# Mutating a minibinder against a Bacillales phospholipase

The target was a phospholipase from Bacillales.

Target sequence: MATSEERGLPSCIFPGYKYCGPNCSGPGAPTNSVDNCCRKHDHCLERGGSPCKCDTNFINCLRSKMDPHTLMGRQAALMYGFMKMRIMRTCGGSNSSQNEKRRFW

Starting minibinder: PSLFEIIVDVLIPLFQRLGMSEEEVESIIEQEREAAISEGGSEEEVEERVLERLFRLLFKKYAEAAAQAAQQ

Backbone model:
Amino acid sequence: MATSEERGLPSCIFPGYKYCGPNCSGPGAPTNSVDNCCRKHDHCLERGGSPCKCDTNFINCLRSKMDPHTLMGRQAALMYGFMKMRIMRTCGGSNSSQNEKRRFW
Amino acid sequence: PSLFEIIVDVLIPLFQRLGMSEEEVESIIEQEREAAISEGGSEEEVEERVLERLFRLLFKKYAEAAAQAAQQ
């Protein structure tokens, strides 16, 4: 897929971030520790990791970084809430863990 | 503050950058909350439905901005 700079699009969900968003995949060092959680999630999917596992690792990374008193911490809370909803679909929704594991491993 | 309130607080500035006023965003939140309550469910389920609709709207706005940028 084209990078955000090739299309001139607003690509990252938060200003200054490099890895958080559907068209937001670098390059360069992550802006902060929450952005690094996004980078790890992108890398997990690029390596062919299951969506369930990648989303779970991402949620766990975000959980310790949520903080109502900092902008970064509130941004982490937003992504945590979004991913909690998505994980119900990628891990436990209609297709149970046995089918998912067999399909990807 | 509750997790829901924290998330909404972050969403409002994002919507404002995409051209929506704070009042418009708050109106949508209340509308979706009322609809989710009428559908029934626990407080957690209502908040989940509200957040899902807000995230869907946010990404729709991103897609609209991307389409306009591509015209330039």

All structures and binding outcomes here were predicted by computation, and none was measured.

## Round 1

The binder mutations I6E, E48L and Y62I ranked worse than the starting design. They put a charge on helix 1 and aliphatic side chains on helix 3. Neither design could be placed reliably on the target, so contacts offered no explanation.

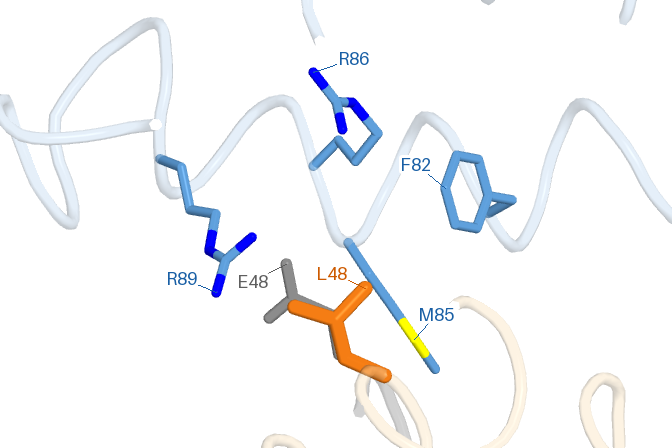
E48L, with the old binder laid onto the new pose, showing the old side chain in gray, the new one in orange, and target Phe82, Met85, Arg86 and Arg89 in blue. Throughout, dashed lines are the polar contacts of just the one model drawn; the description keeps to bonds found in a majority of the models.

## Round 2

With V10F and A70M, computed binding went down. Both added hydrophobic bulk, on helices 1 and 3 respectively, but the binder's placement remained uncertain.

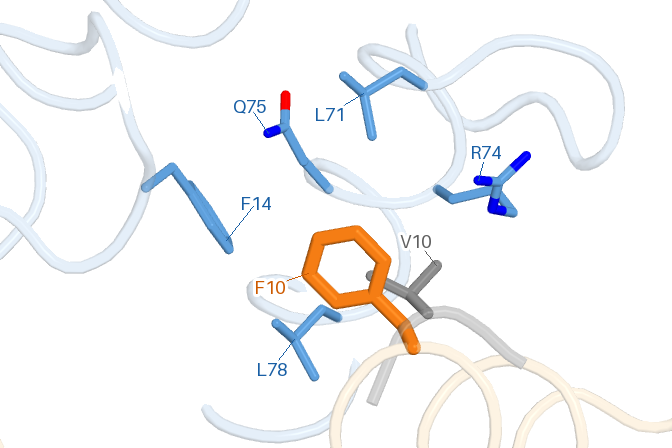
V10F with target Phe14, Leu71, Arg74, Gln75 and Leu78.

## Round 3

D9E, E52I and F55W together were inferior by the score. An acid on helix 1 grew longer, while helix 3 lost a charge and gained a larger ring. No dependable binding mode emerged.

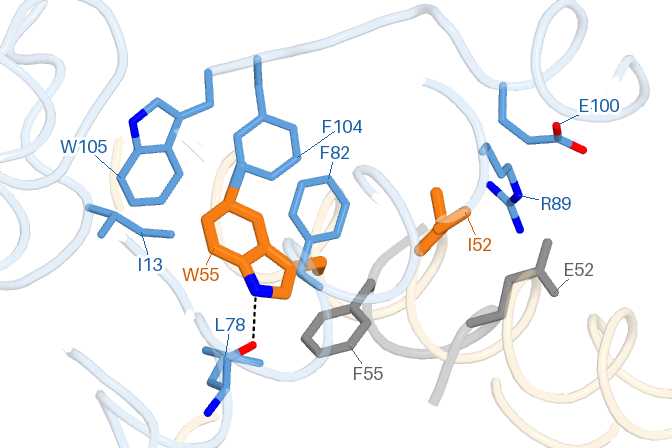
F55W and E52I with target residues including Leu78, Phe82, Arg89 and Phe104.

## Round 4

The pair I7V and R17V was predicted to be damaging. Valine is a modest helix former, so helix 1 may have suffered, but there was no trustworthy interface to inspect.

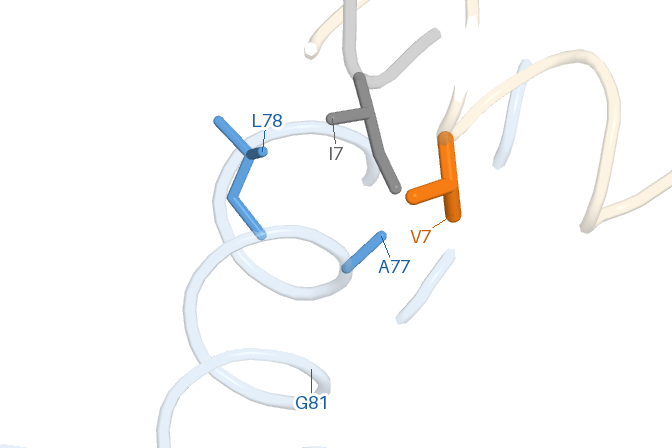
I7V with target Ala77, Leu78 and Gly81.

## Round 5

P1F, L3I and F55T were predicted to be tolerated, ranking about level with the start. The binder gained a ring at its N-terminus and lost one on helix 3, still without a defined orientation. The mutations were not kept.

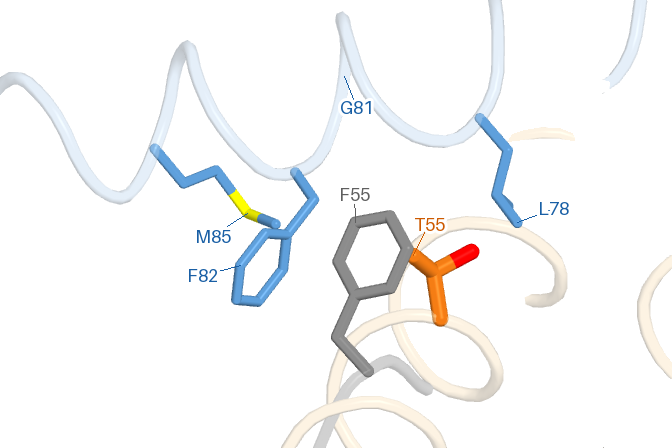
F55T with target Leu78, Gly81, Phe82 and Met85.

## Round 6

The variant carrying D9Q, R17A and F55V ranked worse. Removing charges from helix 1 and a ring from helix 3 left the docking unresolved, and the start remained the running best.

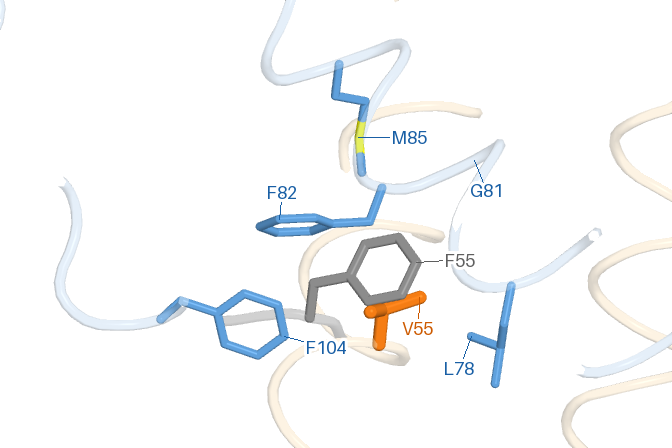
F55V with target Leu78, Gly81, Phe82, Met85 and Phe104.

## Round 7

With P13Y and A66L, computed binding went up sharply, and the variant became the running best. The binder now had a credible pose, in which its Leu66, on helix 3, rested against target Pro10. Binder Tyr13 made no consistent contact. Proline lacks the amide hydrogen needed for helical hydrogen bonding, so replacing it may have regularized helix 1, although the two mutations were not tested apart.

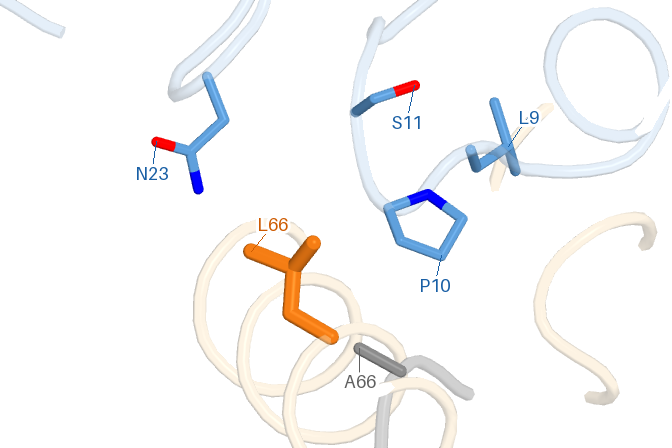
A66L with target Leu9, Pro10, Ser11 and Asn23.

## Round 8

L3P, I7V and E48Y were far superior by the score, and all were carried forward. Binder Leu3 had lain against target Tyr80; Pro3 kept that contact and added Arg63, from a helix's first turn, where proline is easily accommodated. Binder Ile7 had met target Leu78, whereas the smaller Val7 sat over Ala77 and Gly81. On helix 3, Glu48 had only grazed target Met85, but Tyr48 engaged both Met85 and Met88, plausibly because methionines suit a ring better than a carboxylate.

The pose also shifted. Binder Ile6 moved from target Pro68 and Arg74 to Met66, and binder Val10 left target Phe14 and picked up Pro68 and Ala77. The gain could not be assigned to any one mutation.

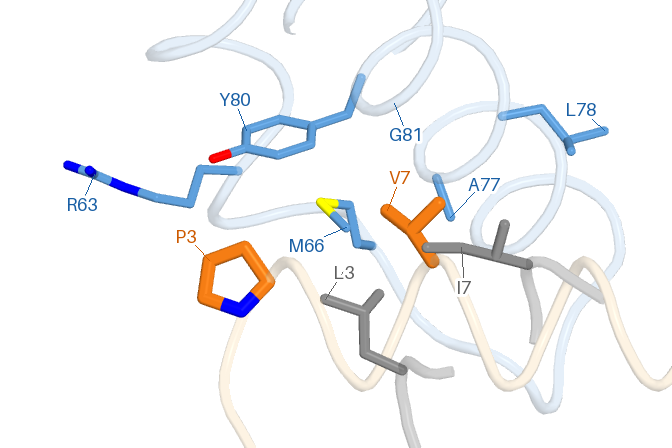
I7V and L3P with target Arg63, Met66, Ala77, Leu78, Tyr80 and Gly81.

## Round 9

V7P, E45Q and Y48Q ranked far worse than the running best, and the pose became unreliable. Binder Val7 had covered target Ala77 and Gly81, and binder Tyr48 had covered Met85 and Met88, while binder Glu45 had no regular partner. A proline deeper in helix 1, the loss of the ring, or both could have been responsible.

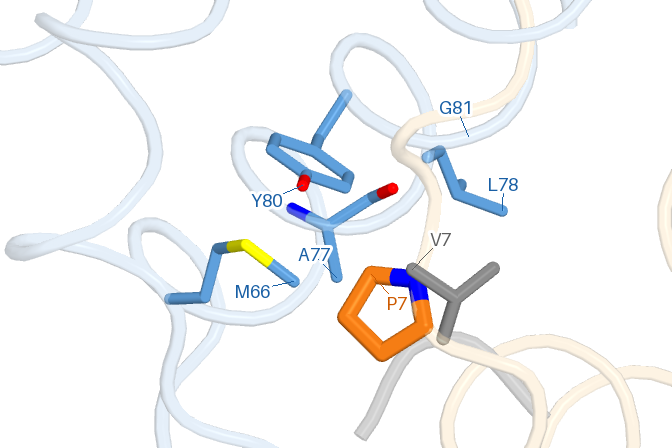
V7P, with the variant laid onto the earlier pose, beside target Met66, Ala77, Leu78, Tyr80 and Gly81.

## Round 10

P3A, Y48T and R49I lowered computed binding. Binder Ala3 still reached target Arg63 and Tyr80, and position 49 stayed out of the interface. Binder Thr48, however, only brushed target Met88, where tyrosine had spanned Met85 and Met88, and binder Leu11 lost target Leu78. A new backbone hydrogen bond from binder Pro1 to target Arg63, and contact between binder Glu52 and target Met85, apparently did not compensate.

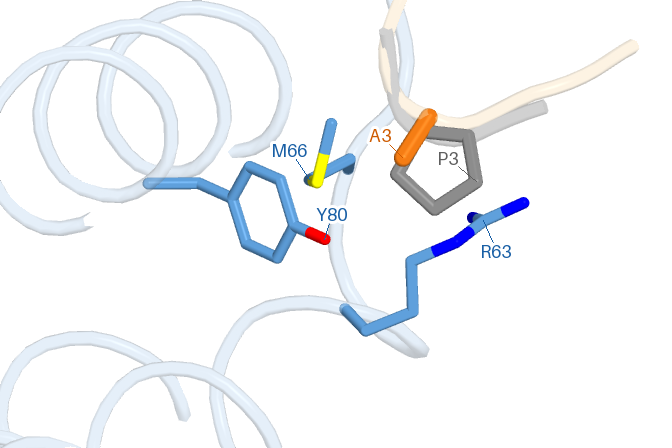
P3A with target Arg63, Met66 and Tyr80.

## Round 11

Together, L14M and F55V were predicted to be severely damaging, and no convincing pose remained. Binder Leu14 had leaned on target Leu78, and binder Phe55 had lain across target Leu78, Gly81, Phe82 and Met85. Valine was probably too short to cover that patch, though the more flexible methionine at position 14 may have contributed.

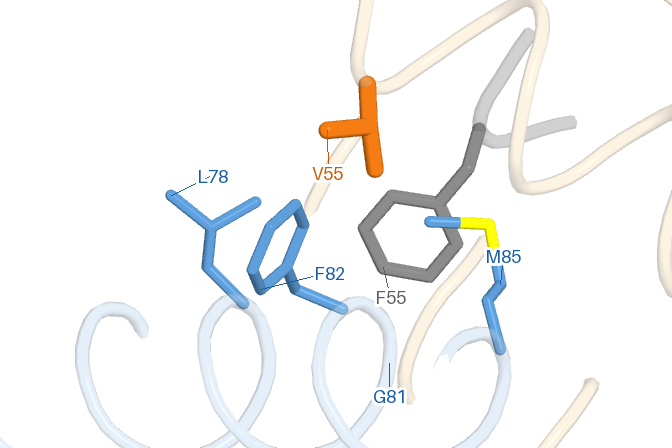
F55V with target Leu78, Gly81, Phe82 and Met85.

## Round 12

E44K, F55S and L58P were far inferior by the score, leaving the binder's placement in doubt. Binder Glu44 and Leu58 had made no lasting target contact, but serine removed the hydrophobic surface of binder Phe55. Proline at position 58 may also have disrupted helix 3, since a residue need not touch the target to support those that do.

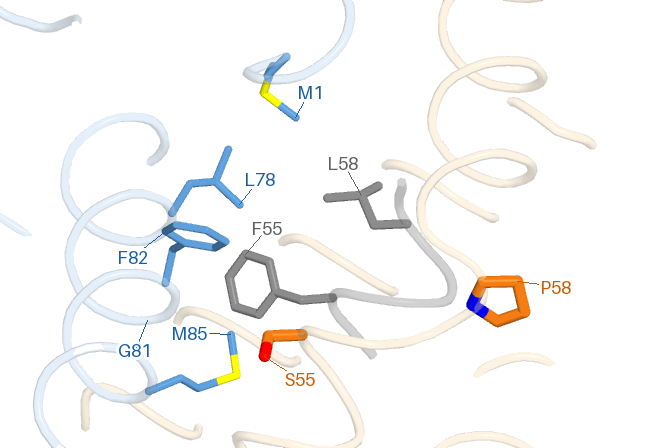
F55S and L58P, with the variant laid onto the earlier pose, beside target residues including Leu78, Gly81, Phe82 and Met85.

## Round 13

L11Y, L51Y and E52R were predicted to be advantageous and entered the running best. Binder Tyr11 retained leucine's contact with target Leu78. Binder Leu51 had reached only target Met85, whereas Tyr51 extended over Gly81 and Lys84 too, perhaps because glycine leaves room for a ring to lie against the helix. Binder Arg52 settled against target Met85, which glutamate had merely skimmed.

The pose shifted again: binder Val7 exchanged target Gly81 for Tyr80, and binder Phe55 gave up target Leu78 and Gly81. The improvement belonged to the set as a whole.

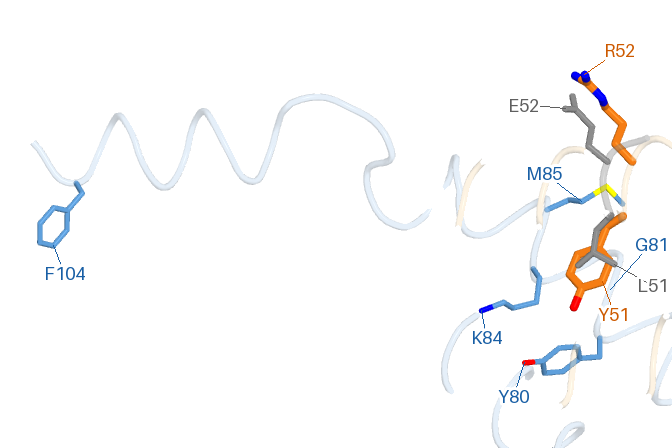
L51Y and E52R with target Tyr80, Gly81, Lys84, Met85 and Phe104.

## Round 14

After Y13F and F55H, the design ranked worse. The partners were unchanged, with binder position 13 against target Arg74 and position 55 against target Phe82 and Met85, so contacts alone did not explain the drop. The more polar histidine may have suited that greasy patch less well, or the lost tyrosine hydroxyl may have mattered.

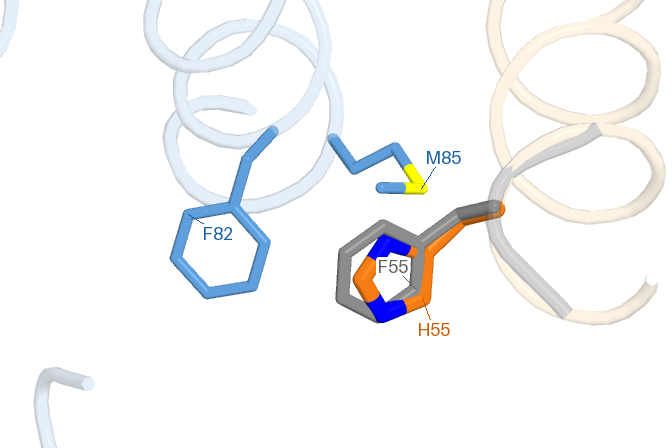
F55H with target Phe82 and Met85.

## Round 15

L14D, R49H and L58F sent computed binding down. Binder Leu14 had sat against target Leu78, which the short, charged Asp14 scarcely reached. Binder positions 49 and 58 had no persistent target partner before or after, making the aspartate the likeliest cause. Binder Val7 regained target Gly81, but this did not rescue the variant.

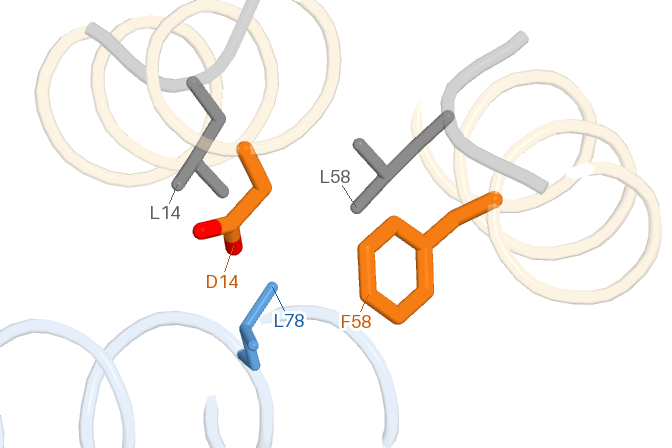
L14D and L58F with target Leu78.

## Round 16

The combination of V7L, L14F and F55Y ranked far worse and could not be docked with confidence. Each mutation enlarged a binder residue already in contact: Val7 with target Ala77 and Tyr80, Leu14 with target Leu78, and Phe55 with target Phe82 and Met85. Crowding was a reasonable inference, though its source was unclear.

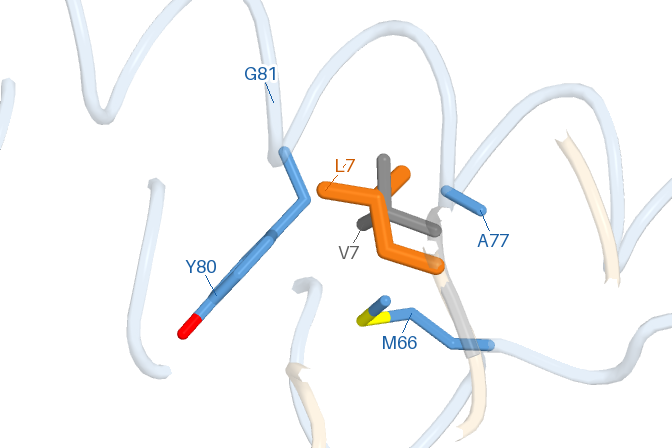
V7L with target Met66, Ala77, Tyr80 and Gly81.

## Round 17

With I6K, Y48F and F55H, computed binding fell steeply. Yet binder Lys6 still met target Met66, Phe48 met target Met85 and Met88, and His55 met target Phe82 and Met85, so the contacts did not account for the loss. F55H had also appeared in the milder decline of round 14, suggesting an added cost from a charge beside methionine or from removing the hydroxyl at position 48.

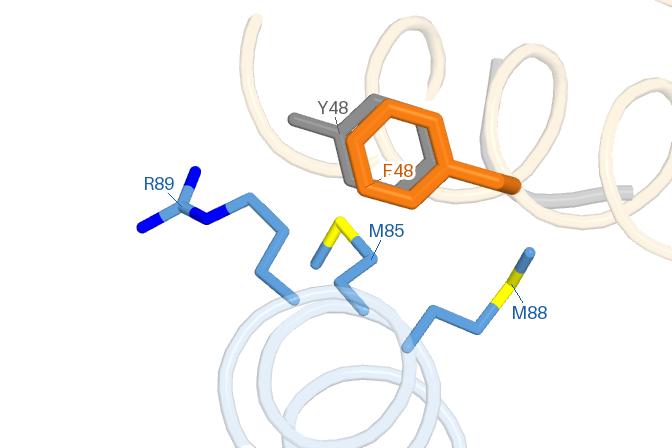
Y48F with target Met85, Met88 and Arg89.

## Round 18

D9L with E45R was inferior by the score. Binder Leu9 made fuller contact with target Pro68 than aspartate had, and binder Arg45 just reached target Met88, where glutamate had no stable partner. Added contact thus came with a worse ranking, for no evident reason.

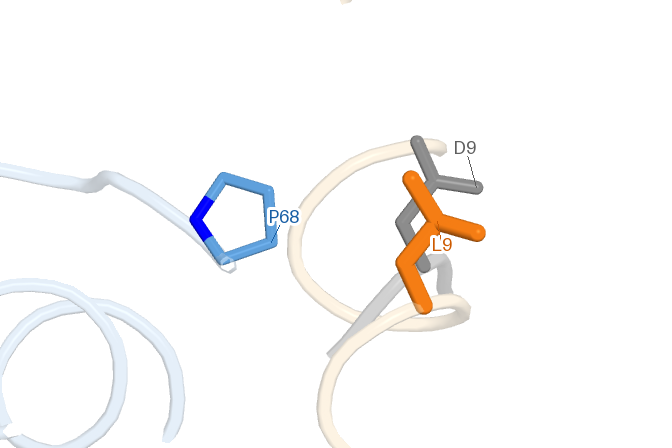
D9L with target Pro68.

## The overall best design

The design from round 13 was the overall best, ranking far better than the start with a confidently predicted interface. It carried P13Y and A66L from round 7, L3P, I7V and E48Y from round 8, and L11Y, L51Y and E52R from round 13.

Final sequence: PSPFEIVVDVYIYLFQRLGMSEEEVESIIEQEREAAISEGGSEEEVEYRVYRRLFRLLFKKYAEALAQAAQQ

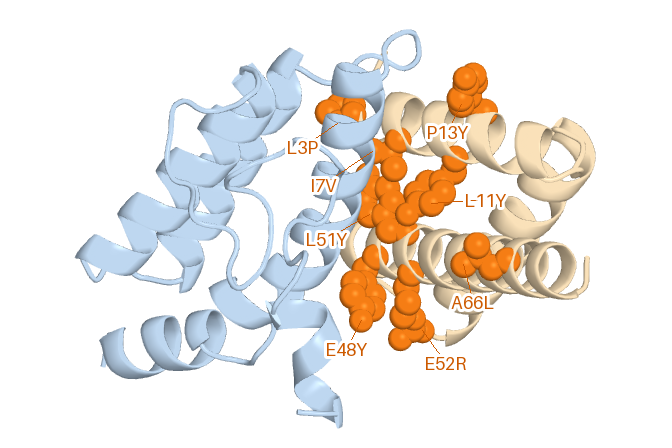
The whole final complex, with the target in pale blue, the binder in pale orange, and side chains that differ from the start as orange spheres.

## What this target wants from a binder

The predictions favored a largely hydrophobic face, formed by binder helices 1 and 3, against the target's helical stretch from Arg74 to Met88 and the neighboring loop. Early in helix 1 they favored compact nonpolar side chains: Pro3 against target Arg63 and Tyr80, Ile6 against target Met66, Val7 against target Ala77 and Tyr80, and Val10 among target Pro68, Arg74, Ala77 and Leu78. Further along, binder Tyr11 and Leu14 supplied hydrophobic cover for target Leu78, and the ring of binder Tyr13 lay against target Arg74.

On helix 3 they favored aromatics around target Met85. Binder Tyr48 also reached target Met88, Tyr51 reached target Gly81 and Lys84, and Phe55 reached target Phe82. The long side chain of binder Arg52 joined this cluster, and binder Glu47 formed a salt bridge with target Lys84.

Because mutations came in groups, the cautions were inferences. The predictions disfavored variants with proline inside a helix, charge at binder positions 6 or 14, replacements for Tyr48 or Phe55 once the interface had formed, or simultaneous enlargement of positions 7, 14 and 55. They leaned toward intact helices and side chains matched to the target in both size and polarity.